Side-chain preferences of a minibinder against a Streptomyces DUF6193 protein

The starting design was an 89-residue helical minibinder that sat with its first two helices against a helix, a strand and nearby loops of its target, a DUF6193 family natural product biosynthesis protein from Streptomyces.

Target sequence: HPPMRTREEEWNVILGEYKPPHLPDSRATEEMWRLLSAAYNNPTFRALYPSISTWSLTVSDADSFADIKDELPAVSATSGEYRVLAWPYREGVCLFLTSDPAEAVEFAAELIEARRADTSEGRP

Starting binder sequence: SLAEEVLEILKEDIAQVERAIREFKIMLKRAKERRAAEGATEKSEQKIQLLKNIIKNLKQLLKDTKDDAAAIAAGDQERLQRVAARVMN

Here is the predicted structure of the unmutated complex.
Amino acid sequence: HPPMRTREEEWNVILGEYKPPHLPDSRATEEMWRLLSAAYNNPTFRALYPSISTWSLTVSDADSFADIKDELPAVSATSGEYRVLAWPYREGVCLFLTSDPAEAVEFAAELIEARRADTSEGRP
Amino acid sequence: SLAEEVLEILKEDIAQVERAIREFKIMLKRAKERRAAEGATEKSEQKIQLLKNIIKNLKQLLKDTKDDAAAIAAGDQERLQRVAARVMN
């Protein structure tokens, strides 16, 4: 069963959960807010369904979360640094590290677009 | 068995690393095309070098993961215990 929320509604819910002010206010929450704001401003990410787990932003192009076939790169926020990870929940390789959330989002978006190009070549 | 579980995890990891290598090769190709079209800059050279380094590191990871899988498939119990501790936490 797909969720009742549209992609735009999911972004609004998640952004609202992290938008300042928060109680308790925390560095981790502020870092996630900066990451989510940068991702929402990126056309590649904005066109995808967002999800948050363990201070990581993941995205999906499937409208059914149970049918996600390929894991897209994730962006993790920790202690003032943003890490682009090859996949969200396994010992994913950190591909790129930066203190600028917009740089992390752009790098991940380029990787997502590269995956789309690779998949269009009919790979099994 | 523990060996079978670990081998399935490694097989999935290998596939994911192979995919990442292909994707970064696409990113590298695109970065080189932009350099050819617009001329080299310090920023474009740094990005190309970063992508080359990522691909190199992923190729090493791929080799190491395949070596672990081969050793475990051959019955190396010491290797199985080390790898299981790493991948099953």

The middle of the interface was hydrophobic. Binder residues F24 and M27 on helix 1, together with L50, L51 and I54 on helix 2, covered a patch formed by target L95, F96, F107 and L111. Around it, binder R22, E23 and K47 formed salt bridges with target D118, R115 and E110, respectively. All structures and binding changes described here were computed by a predictive model, and none was measured. Each mutant was built on the best binder up to that point, called the parent, and compared with it.

The A15R/Q16D mutant was predicted to bind about as well as the starting design. Position 15 on helix 1 made no stable contact as either alanine or arginine. Binder Q16 had rested on target W87, whereas the shorter aspartate only grazed target W87 and Y89, which suggested that the glutamine contact contributed little. The parent was kept.

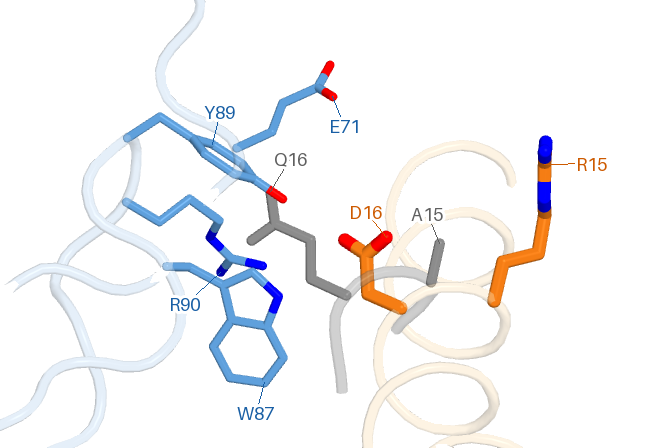
A15R and Q16D near target E71, W87, Y89 and R90, with old side chains in gray, new ones in orange and target residues in blue. Only one of the repeated predictions is pictured each time, with dashes for its possible hydrogen bonds; the text goes by what most predictions agree on, which may be fewer bonds.

F24W/V87N was strongly disfavored by the calculation. In the parent, F24 lay against target L95, F107 and L111, while V87 on helix 3 had no lasting contact. The mutant could not be placed reliably on the target, so its contacts were unknown. A bulky indole may have crowded the hydrophobic patch, although an effect of the asparagine could not be excluded.

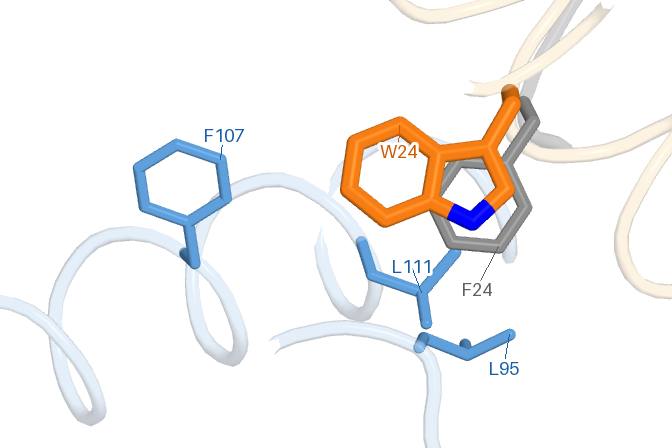
F24W with target L95, F107 and L111.

R22H/R30E was predicted to diminish binding greatly. Both arginines lay on binder helix 1, where R22 paired with target D118 close to target R123, and R30 brushed target E113, A114 and A117. No dependable bound arrangement emerged for the mutant. Removing two positive charges and adding a negative one plausibly suited this acidic face of the target helix poorly.

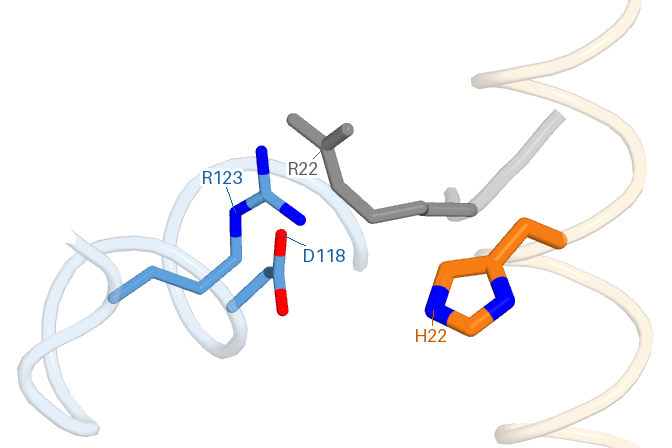
R22H with target D118 and R123.

L61M/V87H left predicted binding essentially unchanged and was not retained. Methionine at position 61 of helix 2 leaned on target V93 as leucine had, and the new histidine on helix 3 came only into glancing contact with target R90. Exchanging one medium-sized nonpolar side chain for another appeared to preserve this end of the interface.

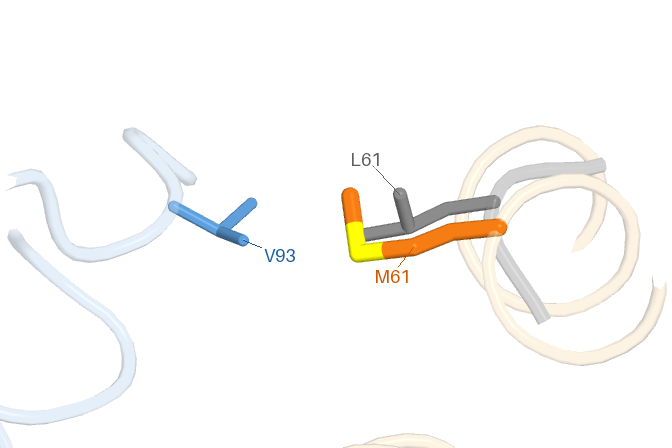
L61M with target V93.

The R30F/R86K mutant was a poorer predicted binder than the parent. Binder R30 had only skimmed target E113, A114 and A117, and binder R86 had just reached target E91. The mutant's position on the target was uncertain, and such light original contacts did not explain the loss.

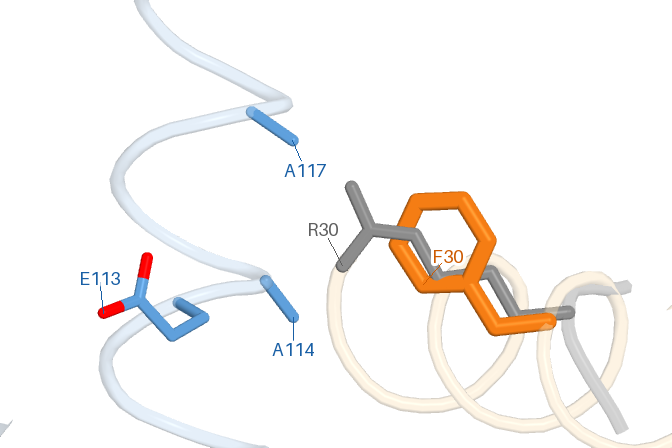
R30F with target E113, A114 and A117.

The calculation was indifferent to L61Q/R86V, and the starting design remained the parent. Glutamine gave up the leucine's packing against target V93, and valine lost the arginine's faint contact with target E91. Since both methionine and glutamine were tolerated, position 61 seemed to bear little of the interaction.

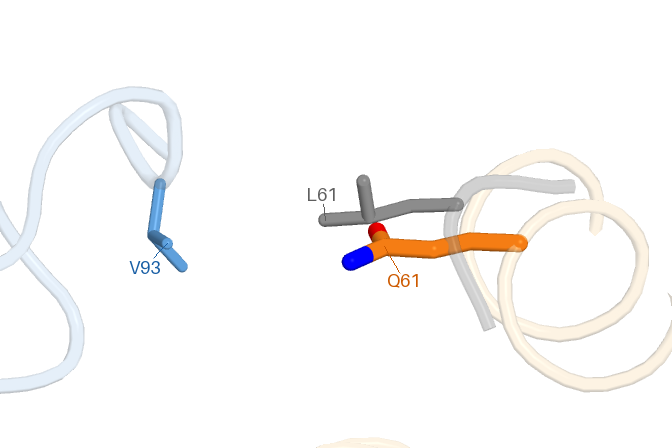
L61Q with target V93.

A20L/E23L was predicted to boost binding greatly and became the parent. On helix 1, A20 had made no stable contact, while L20 just reached target A86. Binder E23 had lain against target A114 and R115, forming a salt bridge with the latter but sitting near the like charge of target D118. L23 instead packed against target L111, A114, R115 and D118. Binder R19 also gained a salt bridge to target D118 and a hydrogen bond to target T119, while binder L51 left target F107. Added nonpolar surface may have helped, but the mutant did not separate the two leucines' contributions.

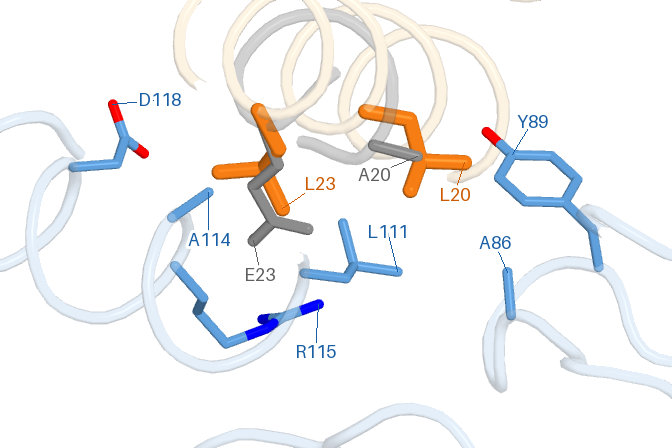
A20L and E23L with target A86, Y89, L111, A114, R115 and D118.

D13L/L20I was expected to hurt binding and was set aside. Position 13 on helix 1 had no persistent contact before or after. I20 packed against target A86 and W87, more fully than leucine had, so the contacts did not account for the result. The lower helix propensity of a β-branched residue was one possible cost, and an unpartnered leucine at position 13 another.

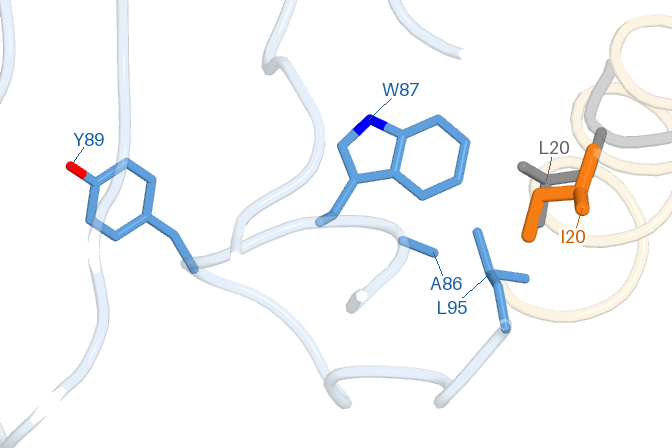
L20I with target A86, W87, Y89 and L95.

R22H/L50I was neither favored nor disfavored, so the parent stood. Histidine replaced the salt bridge to target D118 with a hydrogen bond, and I50 on helix 2 kept the leucine's contact with target F96. Helix 1 lost some packing against target A114 and R115, while binder I54 gained contact with target L95. The tolerance of H22 here pointed toward R30E as the trouble in R22H/R30E, although the parents and accompanying mutations differed.

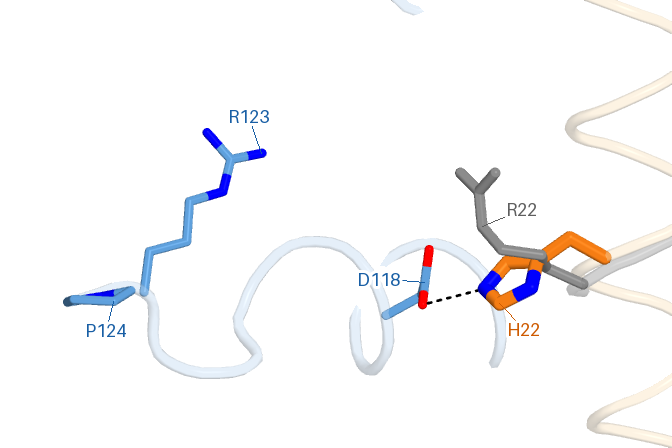
R22H with target D118, R123 and P124.

D13W/Q16G was favored by the calculation, and both mutations were carried forward. Neither original residue had a stable contact in this parent. W13 now rested on target P88, and G16 lightly met target W87 and P88. Binder R19 exchanged its contacts with target R115, D118 and T119 for a hydrogen bond to the backbone of target K69, and binder L51 returned to target F107. Aromatic rings pack well against proline, and glycine may have left room for the target loop, but neither mutation was tested alone.

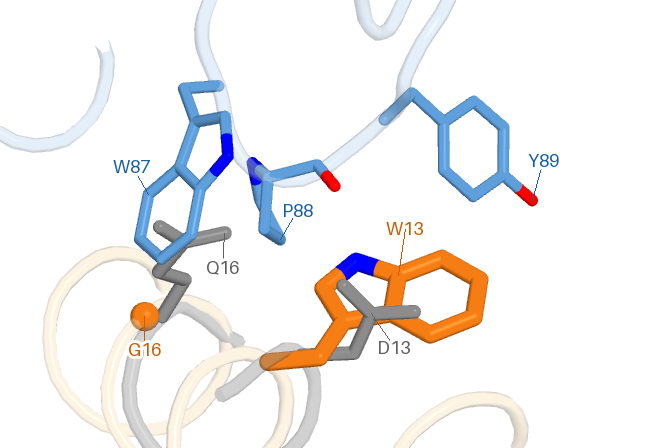
D13W and Q16G with target W87, P88 and Y89.

R19A/R30N was predicted to diminish binding. Alanine could not reproduce the arginine's hydrogen bond to the backbone of target K69, and N30 lost the light contact with target E113, A114 and A117. Binder W13 and L51 came away from target P88 and F107, respectively, although binder L20 and I54 gained packing. The loss of two long, positive side chains may have shifted how the binder sat.

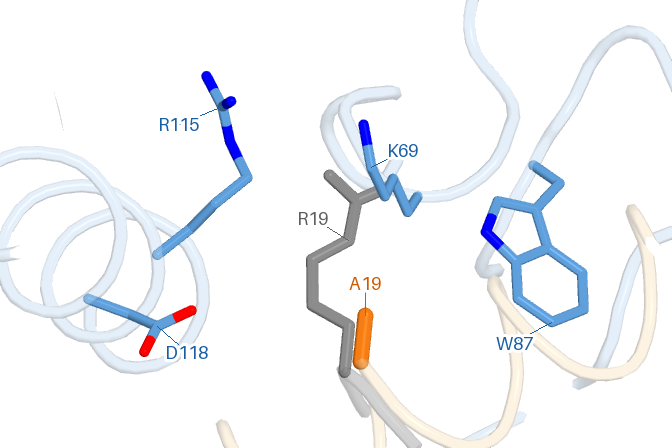
R19A with target K69, W87, R115 and D118.

F24I/I54Y gave a poorer predicted binder, and the parent was retained. Whereas F24 had packed against target L95, F107 and L111, isoleucine only grazed L95 and L111. On helix 2, I54 had lightly touched target L95 and F107, while tyrosine lay against L95 and hydrogen bonded to its backbone. Binder R19 lost its bond to target K69, and binder K43 gained a salt bridge with target E103. Either the reduced packing at position 24 or a large, partly polar ring at position 54 could have been responsible.

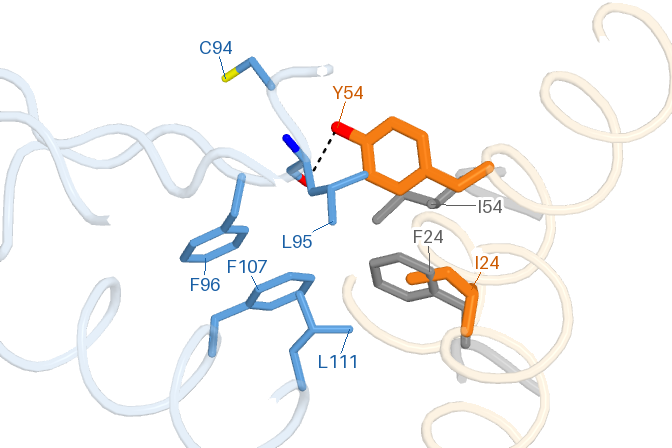
F24I and I54Y with target C94, L95, F96, F107 and L111.

L23E/F24I was expected to help binding and became the new parent. The restored glutamate gave up the leucine's contact with target L111 and recovered the salt bridge with target R115, while I24 again only skimmed target L95 and L111. Binder L20 settled against target A86 and W87, binder W13 moved from target P88 to V93, and binder R19 lost its bond to target K69. This outcome made I54Y the likelier liability in the preceding mutant. It also showed that L23 was dispensable in this setting, hinting that L20 had mattered in the earlier gain.

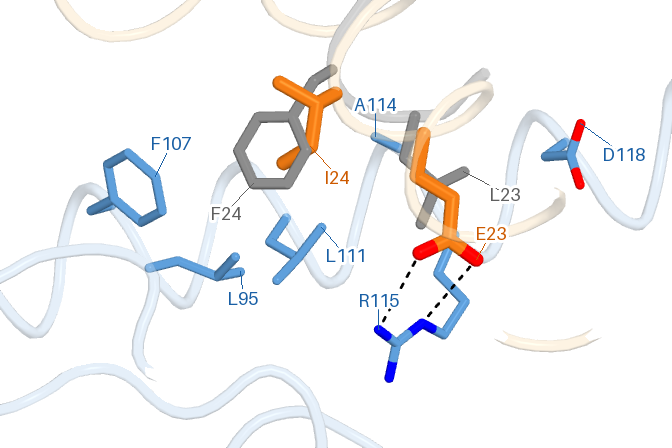
L23E and F24I with target L95, F107, L111, A114, R115 and D118.

The calculation strongly disfavored I24L/M27Q. L24 packed against target L111, which isoleucine had scarcely reached. Binder M27, however, had spanned target F107, E110 and L111, and glutamine kept only the contact with E110. A new salt bridge between binder K43 and target E103 did not make up the difference. Placing an amide at the hydrophobic patch was the more plausible cause, though the two mutations were not separated.

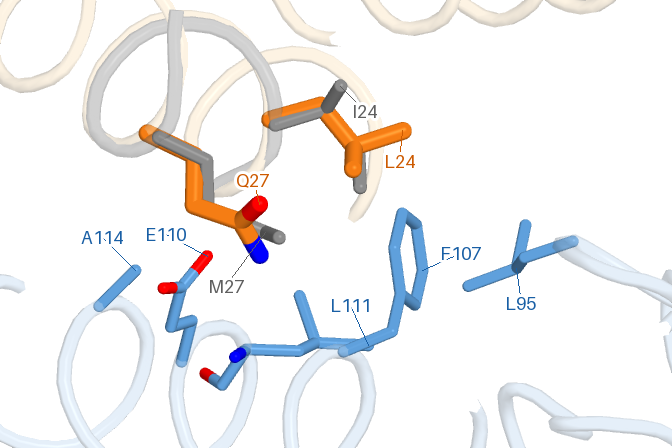
I24L and M27Q with target L95, F107, E110, L111 and A114.

I26L/R30W made no appreciable difference to predicted binding and was not kept. On helix 1, L26 held the isoleucine's contact with target A114 but lost that with target D118. W30 lay across target E110, E113 and A114, along a helix that arginine had only brushed. Either these changes offset each other or both mattered little, and a positive charge at position 30 was evidently not essential.

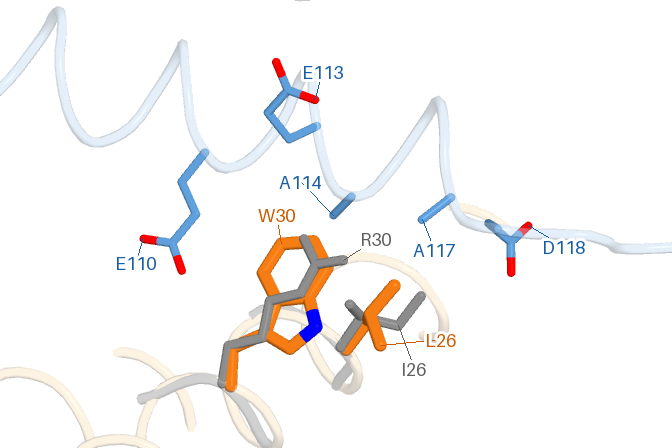
I26L and R30W with target E110, E113, A114, A117 and D118.

The I26V/K47R mutant was on a par with the parent as a predicted binder and did not replace it. The smaller valine retained target A114 but no longer reached target D118, and binder R22 also lost its packing on D118. On helix 2, arginine preserved the lysine's salt bridge with target E110, suggesting that either basic residue could serve there.

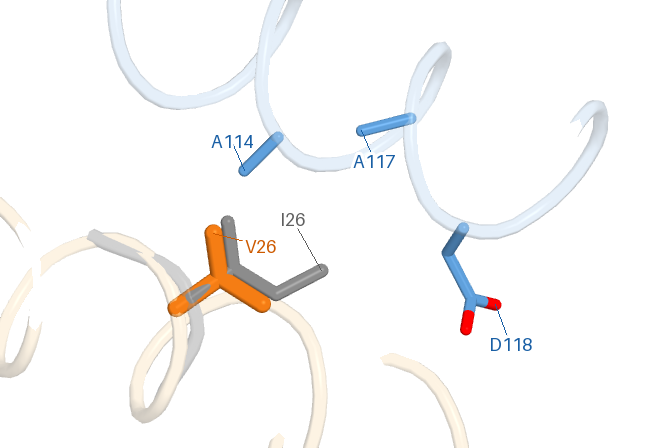
I26V with target A114, A117 and D118.

M27F/I54L was expected to hurt binding. F27 touched the same target residues as methionine, namely F107, E110 and L111, while L54 kept the isoleucine's contact with target L95 but lost target F107. A rigid ring may have fitted less well than flexible methionine, or the thinner cover over target F107 may have been costly.

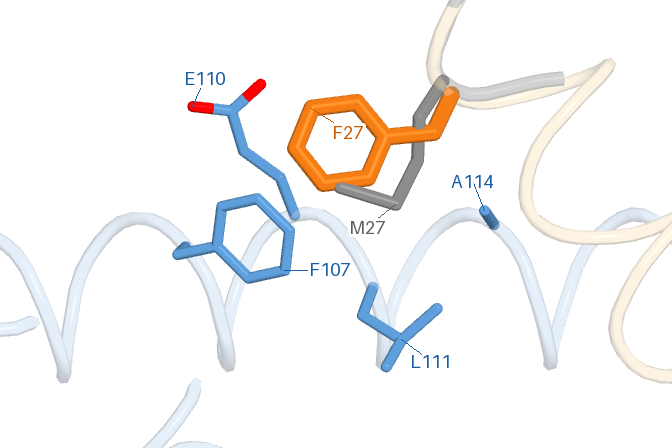
M27F with target F107, E110, L111 and A114.

E23Q/I26V was neutral in the calculation, leaving the parent in place. Q23 stayed against target A114 and R115 and replaced the salt bridge with hydrogen bonds to target R115 and D118. V26 again kept only target A114, and binder L50 lost contact with target F107. Because I26V had also appeared in another neutral mutant, glutamine seemed a fair substitute for glutamate, perhaps because relief of repulsion from target D118 balanced the lost ion pair.

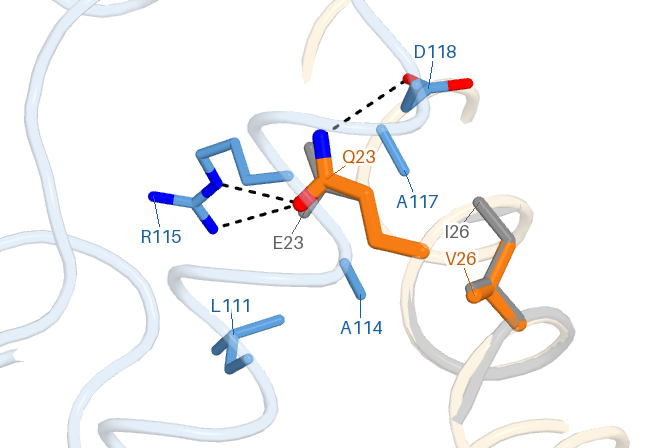
E23Q and I26V with target L111, A114, R115, A117 and D118.

The best design overall was the one produced by L23E/F24I. It differed from the start by D13W/Q16G/A20L/F24I, with position 23 back at glutamate. It was a far better predicted binder than the starting design, and its interface was modelled with confidence.

Final binder sequence: SLAEEVLEILKEWIAGVERLIREIKIMLKRAKERRAAEGATEKSEQKIQLLKNIIKNLKQLLKDTKDDAAAIAAGDQERLQRVAARVMN

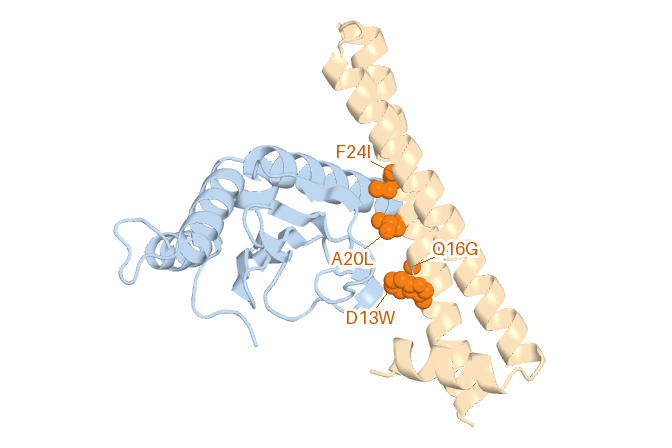
The whole final complex, with the target in pale blue, the binder in pale orange and side chains that differ from the start as orange spheres.

Taken together, the predictions favored a binder that covered target L95, F96, F107 and L111 with medium-sized nonpolar side chains, supplied by M27, L50, L51 and I54, with I24 alongside. They also favored extending helix 1 contacts onto the target loops. In the best design, binder W13 lay against target W87, R90 and V93, and binder L20 against target A86, W87 and L95, with a small glycine between them at position 16. At the polar rim, binder R34 and K47 paired with target E110, binder R22 with target D118, and binder E23 with target R115. The rim was fairly forgiving, accepting histidine at binder position 22, glutamine at 23 and arginine at 47, as well as leucine or valine in place of I26 over target A114.

The predictions weighed against mutants that brought large rings or polar groups into the hydrophobic centre, namely tryptophan at binder position 24, glutamine or phenylalanine at 27, and tyrosine at 54. They also weighed against the mutant that put glutamate at position 30, beside the acidic target helix. Since every mutation was made alongside another, these preferences remained inferences, but a close nonpolar fit at the centre and complementary polar groups at the rim appeared to matter more than bulk alone.